The starting design is an 80-residue helical minibinder that rests mainly its second and third helices against the target, a CDGSH-type iron-binding zinc finger domain protein from Rhabditida. All structures and outcomes here are computed predictions, plausible but untested by experiment.

Target sequence: MQDKKPLHKYGLQGTHHLLPGTGKVSSTLPTRTVLKKDKIYTWCSCGYSGTQPLCDGSHLHYYIPTKLRPVRFIPDKDMEVWFCNCKQTRTRPFCDGSHREVSAKLKKASEEGENK

Starting design: GSSPSRRRLIREMKREGKEFLRENGDEDAADRFEEMVEHMDKDNPGSVFVIAADMVEEAVEDEEKVREFIDMMMEMMRRN

Predicted complex (target, then binder):
């Protein structure tokens, strides 16, 4: 039986959470997710994934207009989190409340379209 | 499901990722990749692909080699 390599770092992996810009709005509501200790989660930052809130590799296709990359996260304990789906969060990959501003902007745009 | 061909595909993708990182990045990058794929929530080809592509893009500066690797992985998944 081969032993698993031990994890030597928890939390955010790599530096893709620091990339400039924001993704396409996928939804105006964050997703509550129960994360398991030691498991890797790869959050979609670009907004194009078919398996939101998590990455499915869509950002790697030539026809997807994004330079953003997914954010890898490994929890150091079982935890409940709220993944951002509006992709506008300042605290990637987790909700910071930005979705409320996004929701308000979309509601205003819809009302303007209906009146015109 | 864990069909024999799916399990073989997953093993090959993990091997290819590790070897690519060792040859074009460094041994530490290859070790971190191996660490990551041993801790996936679901062991499937898509999950390996996402992790491999992301870690290769971070560790390997030669963008042409990175694109070739990503294309190879996509082709491997297409065949199965």
């Amino acid at each position: 039986m081969q032993d698993k390599k031990p994890l030597h770092k928890y939390g955010l992996q790599g530096t893709h959470h620091l990339l400039p810009g924001t993704g396409k709005v996928s939804s105006t509501l964050p997703t509550r997710t129960v994360l398991k200790k030691d498991k890797i989660y790869t959050w979609c930052s670009c907004g194009y994934s078919g398996t939101q809130p998590l990455c499915d590799g869509s950002h790697l296709h030539y026809y997807i207009p994004t330079k953003l990359r997914p954010v890898r996260f490994i929890p150091d304990k079982d935890m409940e989190v709220w993944f951002c789906n509006c992709k506008q969060t300042r605290t990637r990959p987790f909700c910071d409340g930005s979705h409320r501003e996004v929701s308000a902007k979309l509601k205003k745009a819809s009302e303007e379209g209906e009146n015109k | 499901g864990s069909s024999p061909s799916r399990r073989r595909l997953i093993r090959e993708m993990k091997r290819e990722g590790k070897e690519f990182l060792r040859e074009n990045g460094d041994e530490d990058a290859a070790d971190r990749f191996e660490e990551m794929v041993e801790h996936m929530d679901k062991d499937n080809p898509g999950s390996v692909f996402v992790i491999a592509a992301d870690m290769v893009e971070e560790a390997v500066e030669d963008e042409e080699k990175v694109r070739e690797f990503i294309d190879m992985m996509m082709e491997m998944m297409r065949r199965n």

On binder helix 2, Glu35, Met36 and His39 cover a target patch that includes Leu7, His8, Ile40 and Ile74. Helix 3 presents an acidic row, Asp54, Glu57 and Glu58, to the target's His16, Arg69 and Arg72, while nonpolar side chains from helices 3 and 4 gather around target Leu60. Each round mutates the best design so far, called the reference.

Round 1: What happens with His39Leu and Asp41Leu?

Result: The variant is predicted to bind much more weakly and has no reliable placement on the target. Binder His39 lies against target Lys4, Leu7 and Asp38, while Asp41 sits in a loop at the rim. Two leucines may suit this largely charged edge poorly.

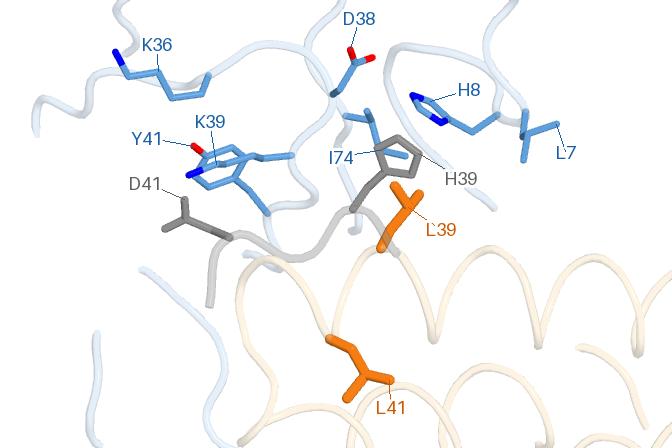
His39Leu and Asp41Leu near target Leu7, Asp38 and Lys39, with old side chains gray, new ones orange and target residues blue. Dashes in these pictures mark polar contacts in a single prediction; the text follows the consensus of the predictions, so the two can differ.

Round 2: How do Glu57Gln and Glu58Asn fare?

Result: The predicted effect is strongly negative. In the reference, binder Glu57 forms a salt bridge with target Arg69, and Glu58 with target Arg72. Neutral amides can still hydrogen-bond but cannot pair charges, which may be why no clear binding position emerges.

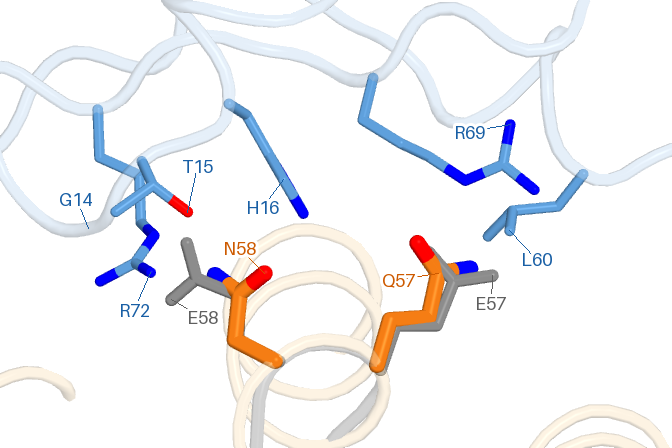
Glu57Gln and Glu58Asn, laid onto the reference pose, near target His16, Arg69 and Arg72.

Round 3: What about Glu34Ala with Glu57Arg?

Result: Much weaker binding is predicted, with an uncertain pose. Binder Glu34 only grazes target Lys5, so suspicion falls on position 57, where a positive charge replaces the acidic partner of target Arg69.

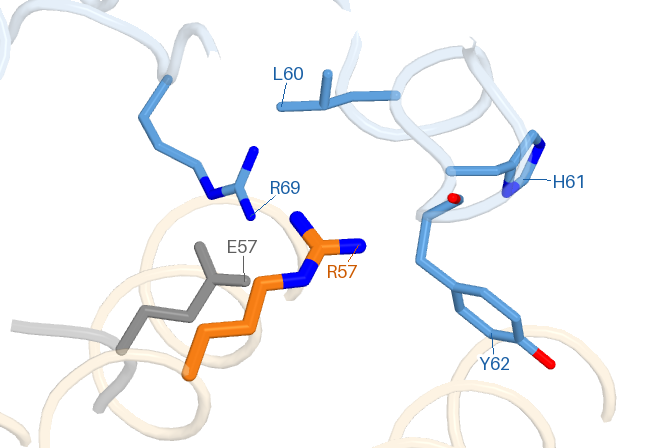
Glu57Arg beside target Leu60 and Arg69.

Round 4: What do Gly46Leu and Ala52Ile do?

Result: This design is predicted to bind much more tightly and becomes the reference. On helix 3, Leu46 reaches target Asp56, where glycine had no lasting contact. Position 52 stays off the target, and elsewhere binder Met74 gains target His61 while Ala53 eases away from target Leu60. Added surface and a steadier helix could both help, though the credit cannot be divided between the mutations.

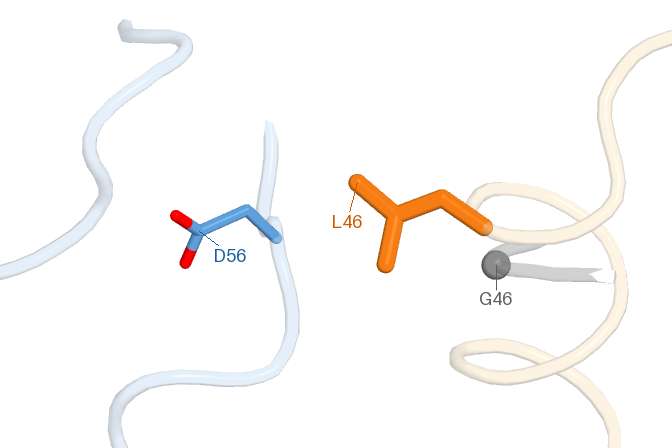
Gly46Leu beside target Asp56.

Round 5: Where do Lys42Asp and Ala53Trp lead?

Result: The predicted effect is large and negative, and the binder's placement becomes unclear. Its loop residue Lys42 has no regular target partner, and Ala53 just brushes target Leu60. Tryptophan may be too bulky for that space, although the charge reversal could also matter.

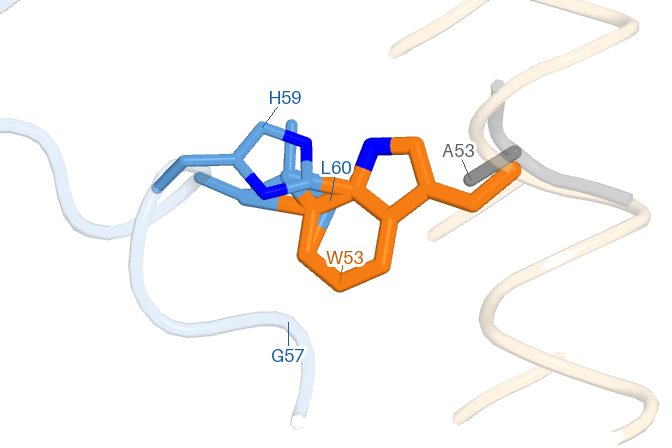
Ala53Trp near target Gly57, His59 and Leu60.

Round 6: How does the design respond to Asp54Glu and Arg67Leu?

Result: It is predicted to bind far more weakly, with no dependable pose. Binder Asp54 hydrogen-bonds to target His16, touches Pro70 and pairs with Arg72, whereas binder Arg67 has no stable contact at this stage. Glutamate keeps the charge but adds a carbon, so this site may be sensitive to length.

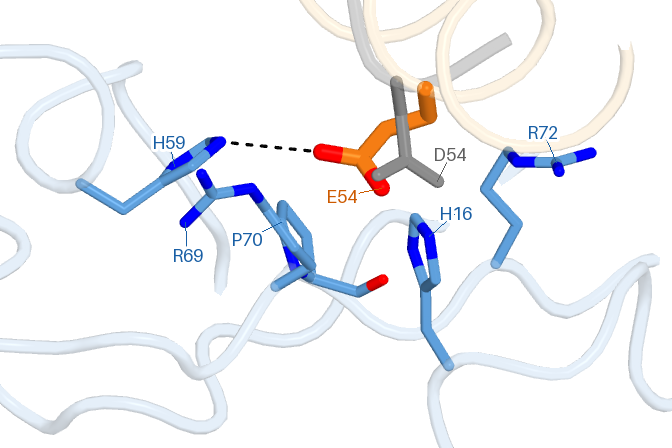
Asp54Glu among target His16, Pro70 and Arg72.

Round 7: What comes of Phe49Leu and Asp54Leu?

Result: Predicted binding falls sharply, and the complex cannot be placed with confidence. Leucine at 54 can supply neither the hydrogen bond to target His16 nor the salt bridge to Arg72. At 49, it replaces an aromatic ring resting on target Leu60. Either loss could contribute.

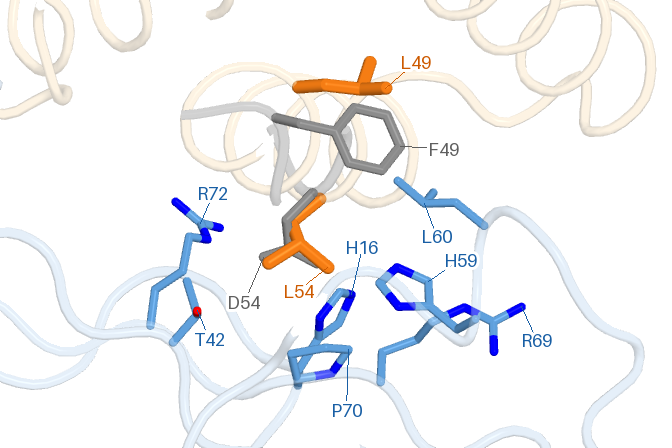
Phe49Leu and Asp54Leu with target His16, Leu60 and Arg72.

Round 8: What is the effect of Arg32Glu and Met73Leu?

Result: The predicted effect is positive, and both mutations are carried forward. Binder Glu32 lightly touches target Gln13, where arginine had no steady partner, and binder Glu58 gains a hydrogen bond to target Thr15. Position 73 remains off the interface. An acid may be more welcome near target Arg72, but these small contact changes explain little.

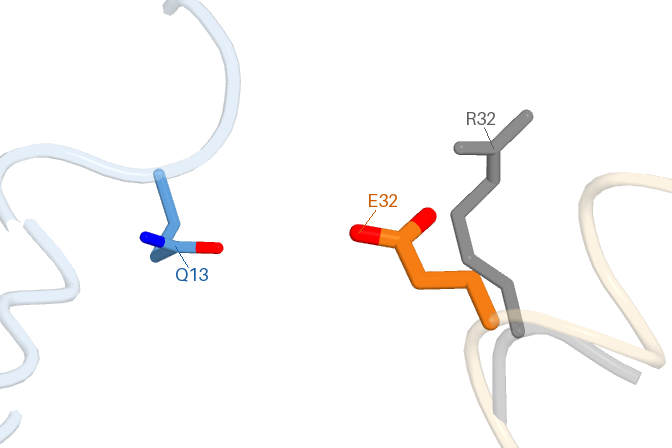
Arg32Glu beside target Gln13.

Round 9: How do Glu32Asn and Met55Gly compare with the reference?

Result: The pair is predicted to bind much more weakly. Binder Met55 leans on target Arg72, which glycine hardly reaches, and Asn32 gives up the light touch on target Gln13. Binder Met36 also loses target Leu7 and Ile74. Glycine probably leaves a gap and loosens helix 3, and the lost charge may add to the cost.

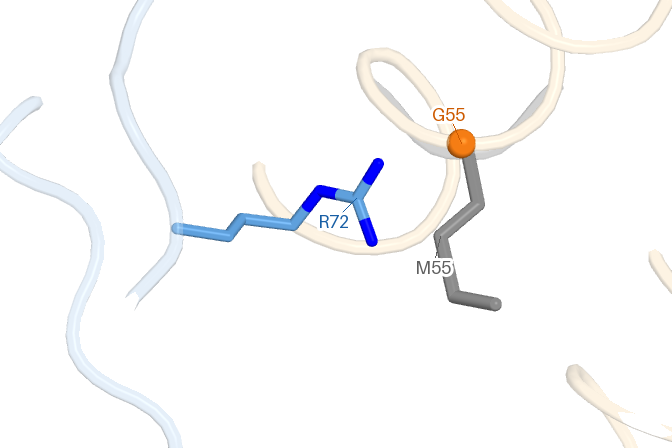
Met55Gly beside target Arg72.

Round 10: What follows from Gly25Ala and Asp54Thr?

Result: The predicted effect is negative. Loop position 25 stays away from the target. Thr54 still touches target Arg72 but lacks aspartate's salt bridge and its hydrogen bond to target His16. Binder Glu32 and Glu58 pick up those respective partners, apparently without making up the difference.

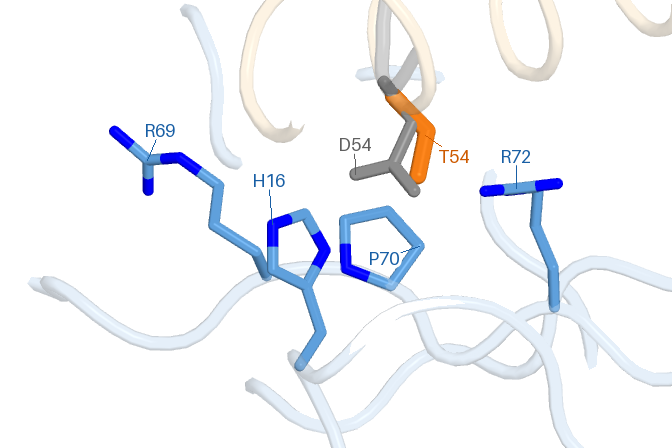
Asp54Thr among target His16, Pro70 and Arg72.

Round 11: What do Met36Glu and Asp43Asn change?

Result: Binding is expected to be far weaker. Binder Glu36 keeps target Ile40 and gains a salt bridge to Arg72, but loses methionine's contacts with Leu7 and Ile74. Binder Glu35 also loses its bond to the target's His8 backbone, while loop position 43 remains unengaged. Placing a charge against this partly nonpolar patch may cost more than the salt bridge returns.

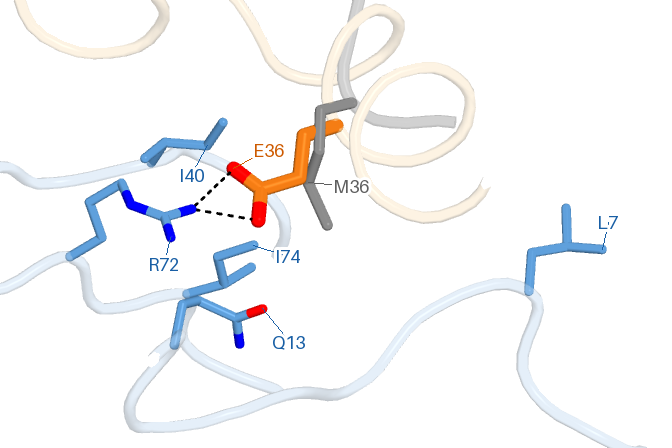
Met36Glu near target Leu7, Ile40, Arg72 and Ile74.

Round 12: How do His39Arg and Met55Ser play out?

Result: The predicted effect is strongly negative. Arg39 lies along target Asp38, Lys39, Ile40 and Ile74, abandoning histidine's contacts with Lys4, Leu7 and the Lys5 backbone. Binder Glu35 loses part of its hold on target His8, and Ser55 falls short of target Arg72. A looser grip on the target's N-terminal loop and the missing methionine are both plausible causes.

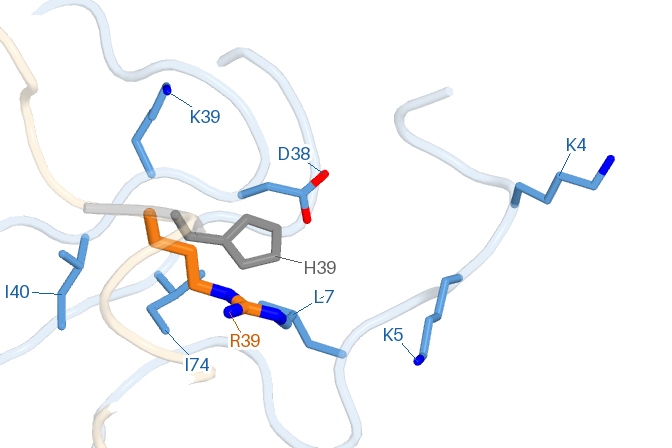
His39Arg near target Lys4, Leu7, Asp38 and Ile40.

Round 13: What happens with Asp31Glu and Met36Gln?

Result: The variant is predicted to bind more tightly and takes over as the reference. Gln36 keeps contact with target Ile40 and Ile74, lets go of Leu7, and adds hydrogen bonds to Gln13 and Arg72. Binder Glu58 trades its salt bridge with target Arg72 for a hydrogen bond to His16. A neutral amide seems to suit this mixed surface, though Asp31Glu, with no persistent contact just before or after, may contribute indirectly.

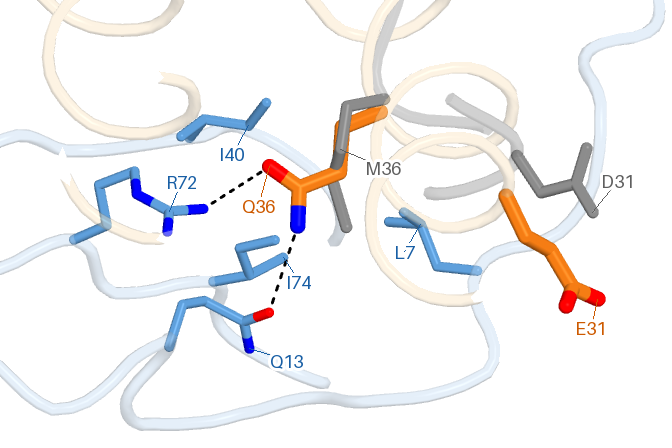
Asp31Glu and Met36Gln with target Gln13, Ile40, Arg72 and Ile74.

Round 14: What about Gln36Asn with Glu38Lys?

Result: This design is predicted to bind more weakly. Asparagine, a carbon shorter, retains only target Ile40, suggesting that reach matters at 36. Binder Lys38 loses glutamate's contact with target Lys4, perhaps through repulsion, and binder Glu35 sheds contacts with target Lys5 and His8.

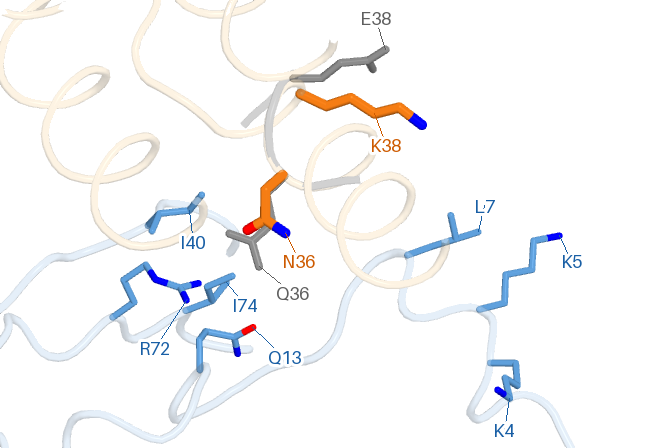
Gln36Asn and Glu38Lys with target Lys4, Gln13, Ile40 and Arg72.

Round 15: Where do Glu35Arg and Phe49Trp take the design?

Result: Predicted binding drops steeply. Binder Glu35 touches target Lys5 and hydrogen-bonds to both the side chain and backbone of His8, and arginine keeps none of this. Trp49 still meets target Leu60 and adds Gly57, so the charge reversal beside a lysine-rich loop looks the likelier cause.

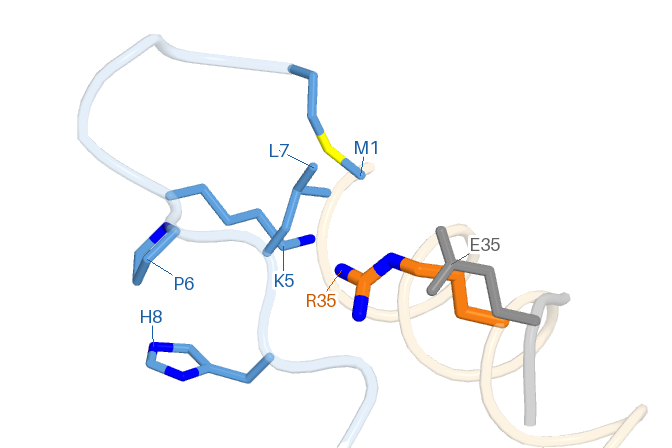
Glu35Arg near target Lys5, Leu7 and His8.

Round 16: What do Glu38Ala and Ile70Gln do?

Result: Their predicted effect is negative. Ala38 no longer reaches target Lys4. On helix 4, Gln70 still touches target Leu60, but a polar amide is probably a poorer partner for leucine than isoleucine is. Binder Glu58 also loses its hydrogen bond to target His16.

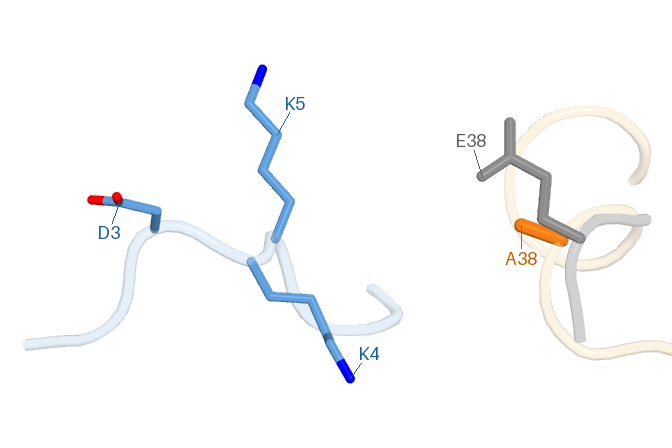
Glu38Ala near target Asp3, Lys4 and Lys5.

Round 17: How do His39Phe and Val50Ile fare?

Result: Weaker binding is predicted. Phe39 keeps target Asp38 and Ile40 and adds His8 and Ile74, but loses Lys4, Leu7 and the hydrogen bond to the Lys5 backbone. Ile50 keeps valine's contacts and adds target Gly57. The losses cluster at the target's N-terminal loop, suggesting that histidine's small, polar ring fits better there.

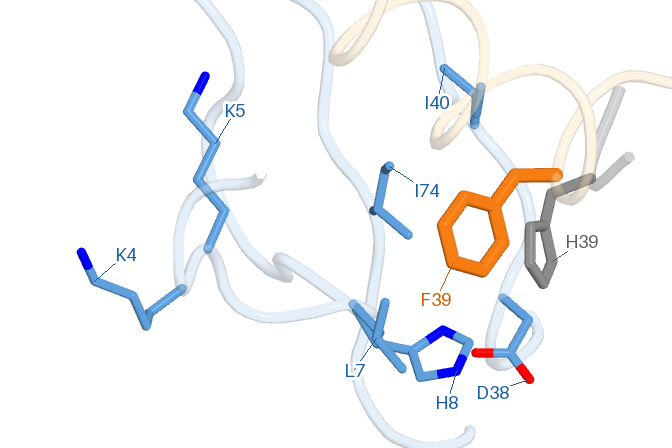
His39Phe among target Lys5, His8, Asp38 and Ile40.

Round 18: What comes of Glu32Tyr and Leu46His?

Result: The predicted effect is negative, so the reference stands. By now binder Glu32 forms a salt bridge with target Arg72. Tyr32 instead hydrogen-bonds to target Gln13, possibly displacing binder Gln36, which loses its bonds to both residues. His46 adds a hydrogen bond to the target's Asp56 backbone, yet the pair still comes out behind.

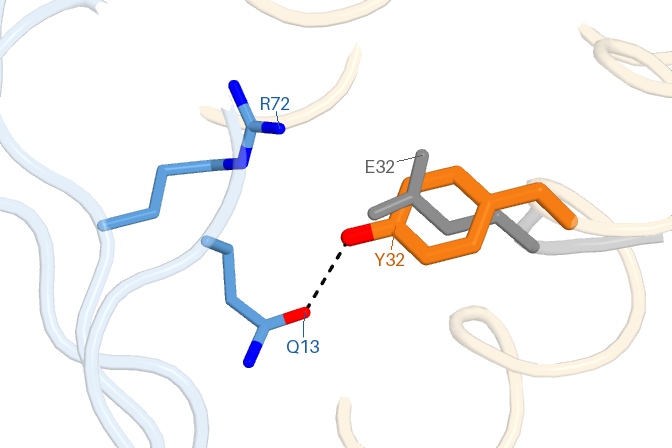
Glu32Tyr near target Gln13 and Arg72.

The best design overall comes from round 13 and is predicted to bind much more tightly than the start, with a confidently modelled interface. It carries Asp31Glu, Arg32Glu, Met36Gln, Gly46Leu, Ala52Ile and Met73Leu.

Final design: GSSPSRRRLIREMKREGKEFLRENGDEDAAEEFEEQVEHMDKDNPLSVFVIIADMVEEAVEDEEKVREFIDMLMEMMRRN

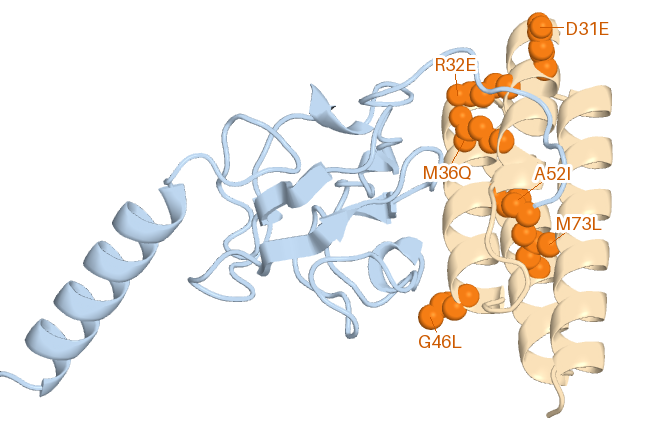
The final complex, with the target pale blue, the binder pale orange and side chains that differ from the start as orange spheres.

Because the mutations come in pairs, preferences at single positions are inferences. On binder helix 3, the predictions favor an acidic row facing target His16, Arg69 and Arg72: a short aspartate at 54 and glutamates at 57 and 58, with methionine at 55 beside them. They also favor nonpolar packing, with leucine at 46 against target Asp56, and binder Phe49, Ile70 and Met74 around target Leu60.

On helix 2, they favor glutamates at 35 and 38 and histidine at 39 to hold the target's N-terminal loop, plus glutamate at 32 near target Arg72. Position 36 does best with glutamine, which is neutral and long enough to both pack and hydrogen-bond. The predictions argue against neutralizing or reversing the interface acids, putting a charge at 36, adding bulk at 53 or shrinking 55. A new hydrogen bond or salt bridge is best judged by what its neighbors lose in exchange.